Sequence changes in a nanobody designed against a tautomerase family protein

Target, a tautomerase enzyme family protein: MPLVRIDLNEGRSVEDLQRLSRGIHDAILAEYGIPERDYFHILTEHPRGQIVAQDAGLGFERAGGVVLIQIFTQGGRTQEAKQRLFAAVADELSAAGVAGEDVFIGYVENGAGDWSFGFGRAQYITGELAVPKK

Starting nanobody: QVQLAESGGGLVQAGGSLRLSCAASGRTSLRYAAGWFRQAPGKERDFVAGISRSATNTYYADSVKGRFTITRDNYKNTLYLQMDSLKPEDTAVYYCKGPEPSESGYVREDVWGQGTLVTVSS

Predicted structure:
């Protein structure tokens, strides 16, 4: 299970936004082996001037093309697996014309028992859903 | 040092077709995400088309959708752009872009070709 939030500036077509979302999901599928339909994304377009994304010391300027990605998922992945995921996401977005400097990823871990997929049940705890392998 | 080489540009009548090629050499690999950009005189370099690592996803600028097709031959380490129904507005220098992969599989900096000129006459 990952829940993904994607924040970016307005200006892309709906089809392009759907392709960005699919590309991020395909990177997660390739690296984490989740079920194909374990796909929960929220895309939010912002008016120009409402996203502030500068530089923590890498030595470049951002010109408003940033795609801010928050990945919420249960822990248990190795640091190496997370680094492969970050690279895979940047690679997919590069295919969509997003420069590598504009791909910003935050990763937030919780526990397997912290998910309810519906019906008010914790399906990883009840055993109705299996926790995906790494 | 340039490790991508574009070819296939030229002069073509409006409505015509061209096929651009981009050959990678050395350590440059087109097995990762790769794409085509173009730059008209006095303009910034614009995205044209891209293809994902898996080739599952292709991306196109709105201005070329339905007319241009990006493909990749991993055996030849070559990226292609089939350009059909060309318009005068497609006149530009076309650049190939690919990543320089690290030994650990991480994508490093982008690699650009020298460009190939496409001129579409009315």
């Amino acid at each position: 299970m990952p829940l993904v939030r994607i924040d970016l500036n307005e200006g892309r077509s709906v089809e392009d936004l759907q392709r960005l979302s699919r590309g991020i999901h395909d990177a997660i599928l390739a690296e984490y082996g989740i079920p194909e339909r374990d796909y929960f994304h929220i895309l939010t377009e912002h008016p120009r001037g409402q996203i502030v994304a500068q530089d923590a010391g890498l030595g470049f300027e951002r010109a408003g093309g940033v795609v801010l990605i928050q990945i919420f998922t249960q822990g248990g992945r190795t640091q190496e697996a997370k680094q492969r995921l970050f690279a895979a996401v940047a690679d997919e977005l590069s295919a969509a014309g997003v420069a590598g400097e504009d791909v910003f990823i935050g990763y937030v871990e919780n526990g397997a028992g912290d998910w309810s997929f519906g019906f008010g049940r914790a399906q990883y705890i009840t055993g109705e859903l299996a926790v995906p392998k790494k | 040092q340039v490790q991508l080489a574009e070819s296939g540009g030229g002069l073509v009548q409006a409505g015509g077709s061209l096929r651009l090629s981009c050959a990678a050499s050395g350590r440059t690999s087109l097995r990762y995400a790769a794409g085509w950009f173009r730059q008209a005189p006095g303009k910034e370099r614009d995205f044209v088309a891209g293809i994902s690592r898996s080739a599952t996803n292709t991306y196109y600028a709105d201005s070329v959708k339905g007319r241009f097709t990006i493909t990749r031959d991993n055996y030849k380490n070559t990226l292609y752009l089939q350009m059909d129904s060309l318009k005068p507005e497609d006149t530009a220098v076309y650049y190939c872009k690919g990543p320089e992969p690290s030994e650990s599989g991480y994508v490093r900096e982008d690699v650009w070709g020298q460009g190939t000129l496409v001129t579409v006459s009315s």

The site is mostly helical and mixes charged side chains with small alanines. Initially, nanobody Ala33, Phe47 and Tyr59 together cover the target stretch from Ser94 to Gly97, while Arg53 and Asn57 in CDR2 reach target Glu31 and Asp26. Numbering is sequential along each chain, with no antibody scheme. All structures and mutation effects are computed, not measured. The best design so far is called the parent sequence.

The N57H, T58F mutant is predicted to bind more weakly and is set aside. His57 trades the asparagine's hydrogen bond with target Asp26 for one with Glu92, perhaps a poor exchange. Position 58 makes no lasting contact in either form.

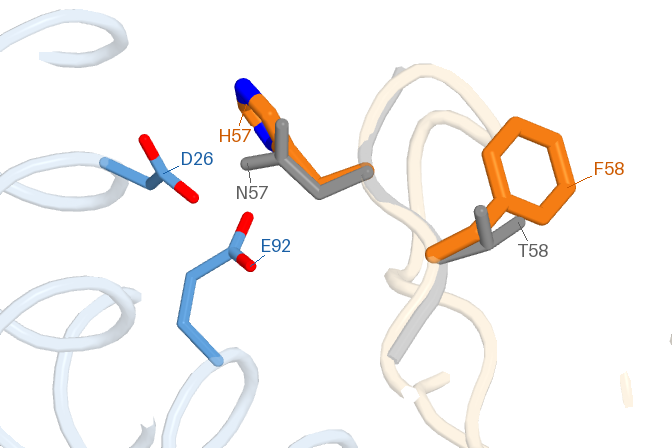
N57H and T58F near target Asp26 and Glu92, with the old binder overlaid on the new pose (old side chains gray, new orange, target blue). Dashes in these pictures mark polar contacts in a single prediction; some don't hold up in repeat predictions, and the text doesn't count them.

With R53G and A55S, the predicted effect is positive, and this mutant becomes the parent sequence. Position 53 gives up a salt bridge to target Glu31, but its backbone now hydrogen-bonds to target Asp91. The new Ser55 hydroxyl bonds to target Glu92. Short polar links to these acids may outweigh a flexible salt bridge.

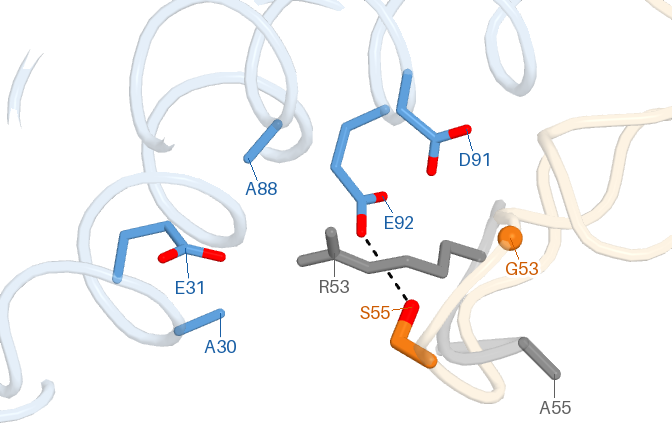
R53G and A55S beside target Glu31, Asp91 and Glu92.

G50V, S55K and N57A make binding far less likely, by the model, and no reliable complex emerges. Ser55 and Asn57 both bond to target Glu92 in the parent, so losing them may matter. Valine also adds bulk where Gly50 grazes target Ala95.

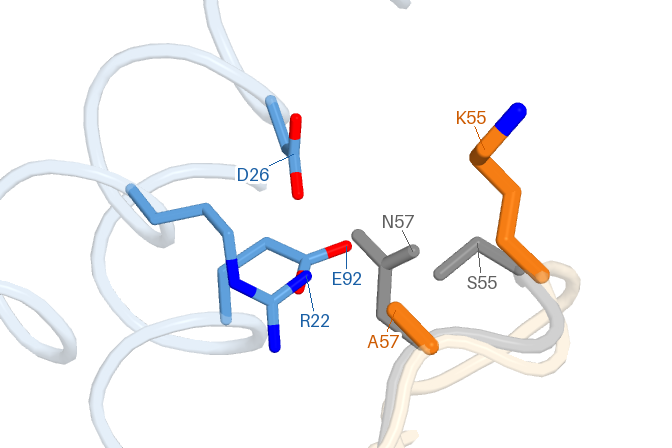
N57A and S55K on the parent's pose, near target Asp26 and Glu92.

The S55A, Y59F, K97E mutant is predicted to bind much more weakly, and the model cannot place it with confidence. It removes two hydroxyls that bond to target Glu92 and the amine that bonds to target Ser94. Any of these losses could contribute.

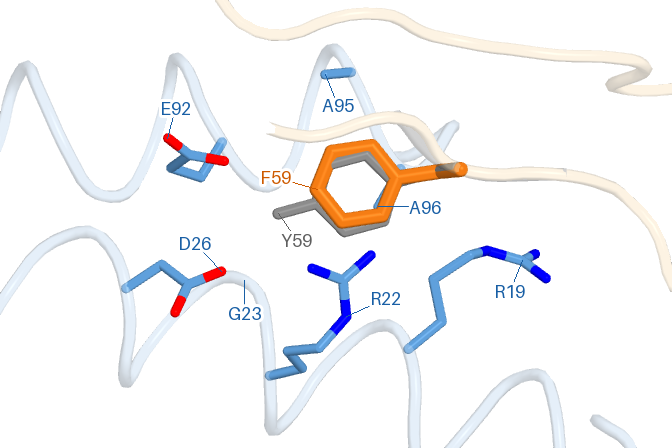
Y59F on the parent's pose, among target Arg19, Glu92, Ala95 and Ala96.

For A33S, I51W and N57K, the predicted effect is strongly negative, leaving the pose uncertain. In the parent, Ala33 nestles against target Asp91, Ser94 and Ala95, and Ile51 just reaches Ala95. Added polarity or bulk may fit poorly here, and Asn57's bonding amide is also gone.

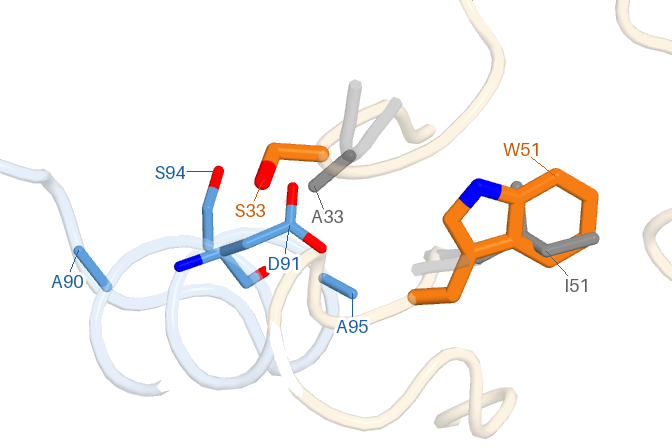
A33S and I51W on the parent's pose, near target Asp91, Ser94 and Ala95.

The S54R, T56V, R108Y mutant is predicted to bind more tightly and becomes the parent sequence. Ser54 only brushed target Asp91, whereas the long, positive Arg54 forms a salt bridge with target Glu31 and bonds to the backbone of Ala30. The pose shifts, bringing nanobody Lys65 to target Asp16 and nanobody Tyr106 to target Ala87. Positions 56 and 108 make no consistent contact, so arginine is the likeliest cause, though it is not tested alone.

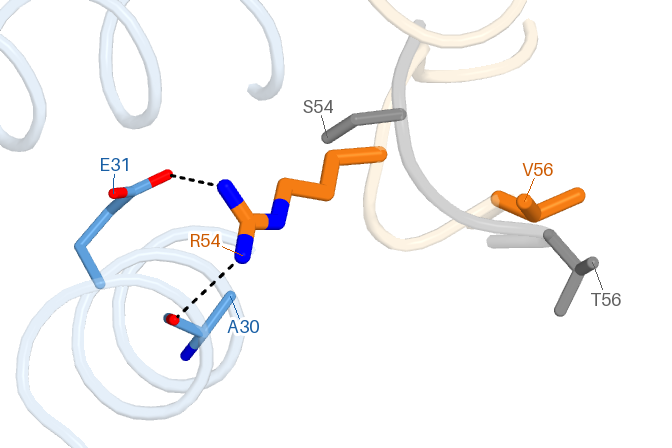
S54R and T56V near target Ala30 and Glu31.

R54E, T58D and Y59K are together predicted to weaken binding greatly, and yield no dependable pose. Glu54 would bring a negative charge toward target Glu31, while Lys59 lacks the ring that lay against target Arg19, Ala95 and Ala96.

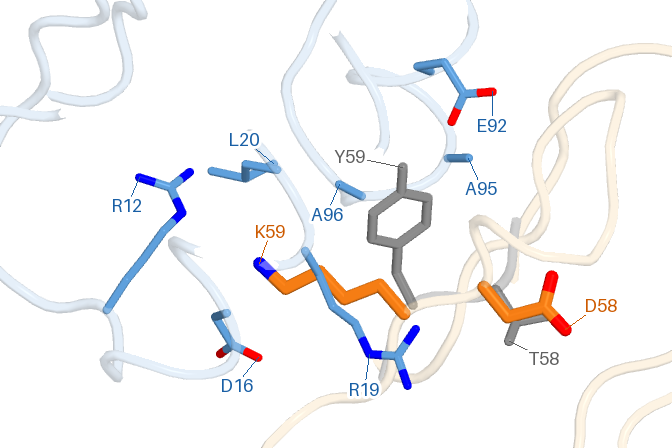
Y59K and T58D on the parent's pose, near target Arg19, Glu92 and Ala95.

The R31E, Y32F, G50A mutant is far less likely to bind, by the model, which finds no convincing placement. These nanobody positions had little or no contact, so the cause is unclear. Even a methyl at position 50 might crowd target Ala95.

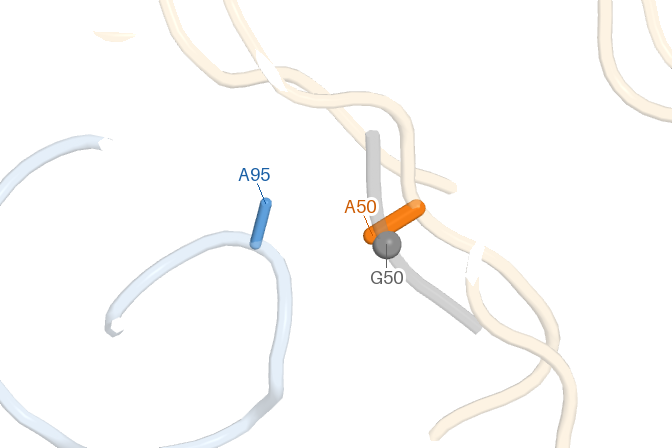
G50A beside target Ala95.

Combining S55Y with Y59F has a large negative predicted effect. Phe59 keeps the ring packing but cannot bond to target Glu92, and Tyr55 leaves Glu92 to rest on target Asp26. Nanobody Ser52 and Asn57 also lose contacts with Glu92, suggesting that these polar groups support one another.

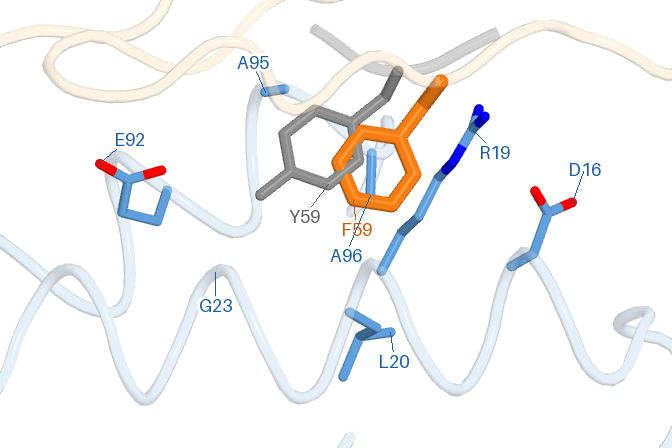
Y59F among target Arg19, Leu20, Glu92, Ala95 and Ala96.

The S55G, T58S, Y106G mutant is predicted to bind far more weakly. Gly55 has no hydroxyl for target Glu92, and Gly106 retains only a trace of the tyrosine's contact with target Ala87. Nanobody Arg54 also loses its salt bridge, so the damage appears widespread.

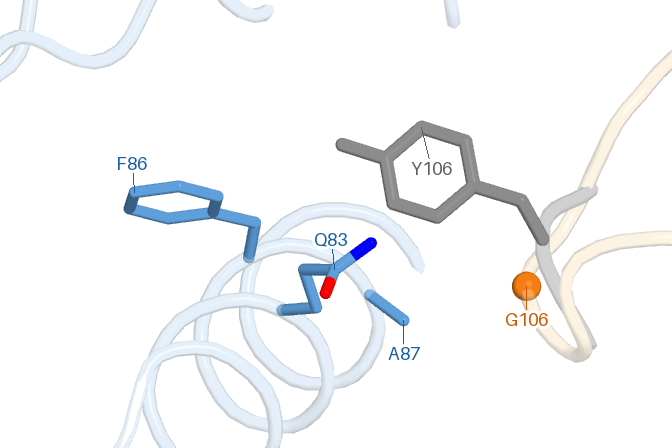
Y106G near target Gln83, Phe86 and Ala87.

With G50R, G105Y and Y106R, predicted binding drops sharply and no trustworthy complex forms. Two glycines become bulky, and a charge replaces the ring on target Ala87. Every mutant that enlarges Gly50 has fared badly, though always alongside other mutations.

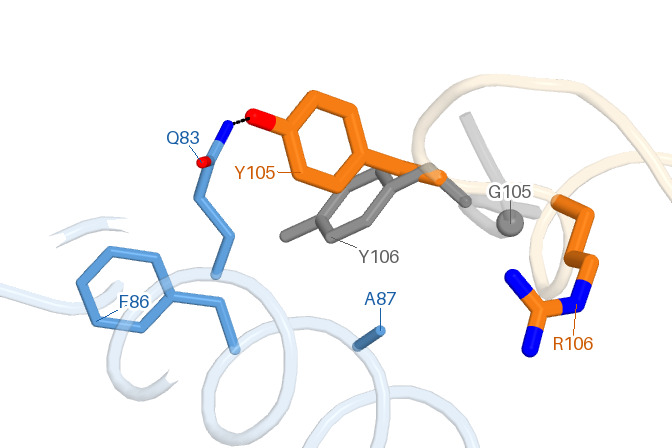
Y106R and G105Y near target Gln83, Phe86 and Ala87.

S52N and Y106F make binding much less likely, by the model. Asn52 keeps the serine's hydrogen bond to target Glu92, Phe106 moves from target Ala87 to Gln83, and nanobody Phe47 slips off target Ala95. These modest changes do not readily explain so large a loss.

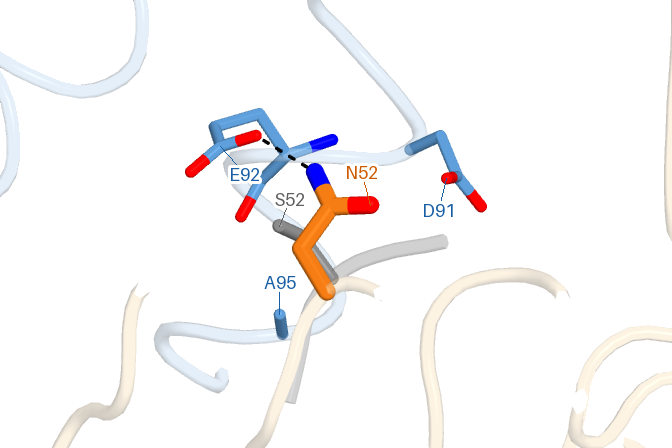
S52N beside target Asp91, Glu92 and Ala95.

The predicted effect of A33R with K97L is strongly negative. Arg33 gains a salt bridge to target Asp91 but loses alanine's backbone bond there and its packing on Ser94 and Ala95. Leu97, like the lysine, only skims target Ser94. A close fit at position 33 seems more valuable than an extra charge pair.

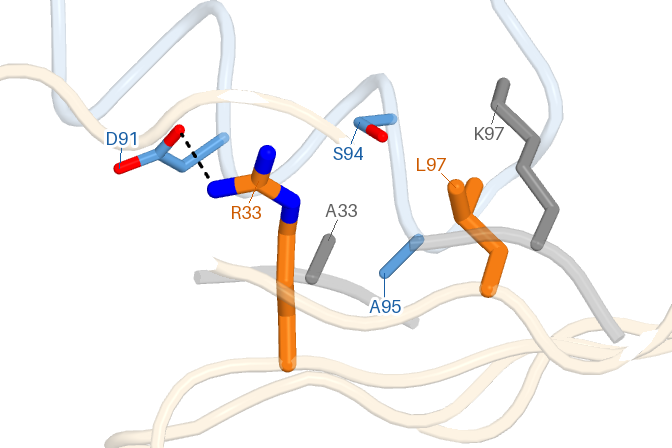
A33R and K97L near target Asp91, Ser94 and Ala95.

The P99S, E109S mutant is predicted to bind more tightly and takes over as the parent sequence. Neither CDR3 position holds a contact before or after, so direct interactions offer no explanation. Altered loop flexibility or one less negative charge might help.

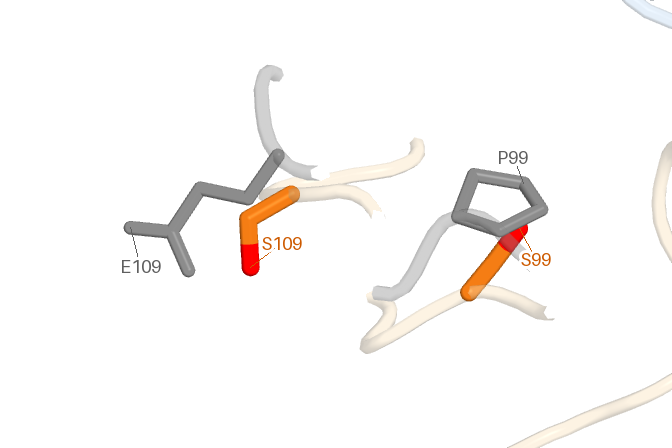
P99S and E109S, with no target residue close enough to draw.

N57D with Y106P is predicted to bind far more weakly. Asn57 bonded to target Asp26 and Glu92, whereas the similarly shaped Asp57 loses both bonds and probably repels Asp26. Pro106 abandons the packing on target Gln83 and Ala87. A new salt bridge from nanobody Arg54 to target Asp91 apparently cannot compensate.

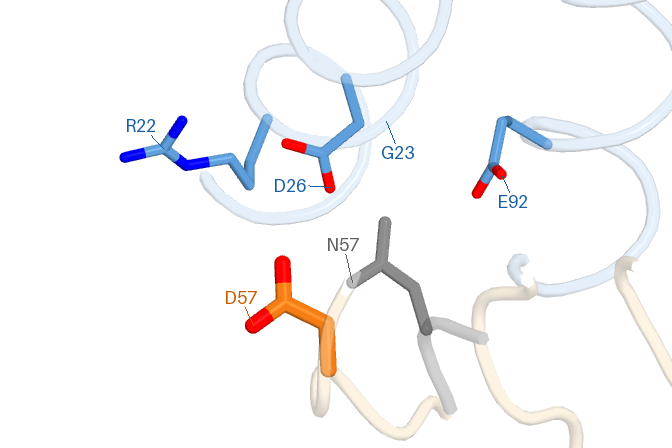
N57D near target Asp26 and Glu92.

The A33G, S55G mutant is much less likely to bind, by the model. Gly33 makes backbone bonds to target Asp91 and Ser94 but loses the alanine's packing, and Gly55 drops the bond to target Glu92. The pose shifts, and nanobody Ser52 and Arg54 also shed contacts.

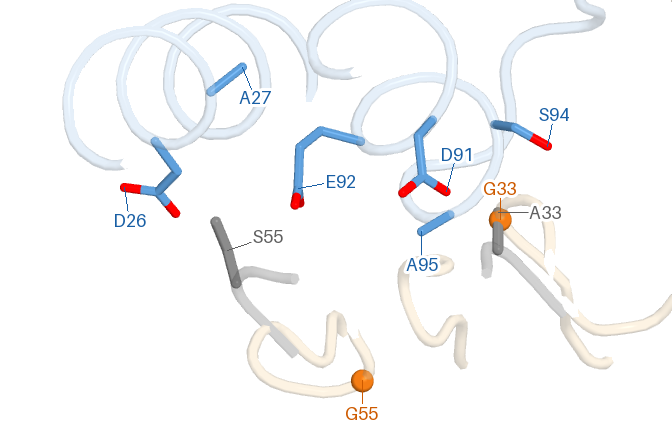
A33G and S55G near target Asp91, Glu92, Ser94 and Ala95.

The best design overall carries R53G, S54R, A55S, T56V, P99S, R108Y and E109S. It has a confidently modelled interface and is predicted to bind far more tightly than the starting nanobody.

Final nanobody: QVQLAESGGGLVQAGGSLRLSCAASGRTSLRYAAGWFRQAPGKERDFVAGISGRSVNTYYADSVKGRFTITRDNYKNTLYLQMDSLKPEDTAVYYCKGSEPSESGYVYSDVWGQGTLVTVSS

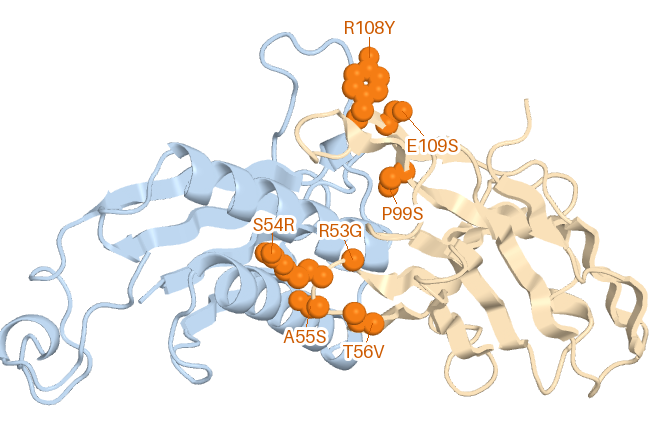
The final complex, with the target pale blue, the nanobody pale orange and side chains that differ from the start as orange spheres.

The predictions favor a binder that surrounds target Glu92 with neutral hydrogen-bond donors: Ser52, Ser55, Asn57 and Tyr59, with Asn57 also reaching target Asp26. They favor small Ala33 and Gly53, whose backbones bond to target Asp91, and positive Arg54 and Lys65 facing target Glu31 and the Glu15 and Asp16 pair. Aromatic rings cover the flatter patches, with Phe47 and Tyr59 on target Ala95 and Ala96, and Tyr106 on target Gln83 and Ala87. Lys97 adds a bond to target Ser94.

The predictions argue against acids at nanobody positions 54 and 57, any side chain at 50, replacing Ala33 or Tyr106, and removing the hydroxyls at 55 and 59. Because every mutant combines several mutations, each preference for a single position remains an inference.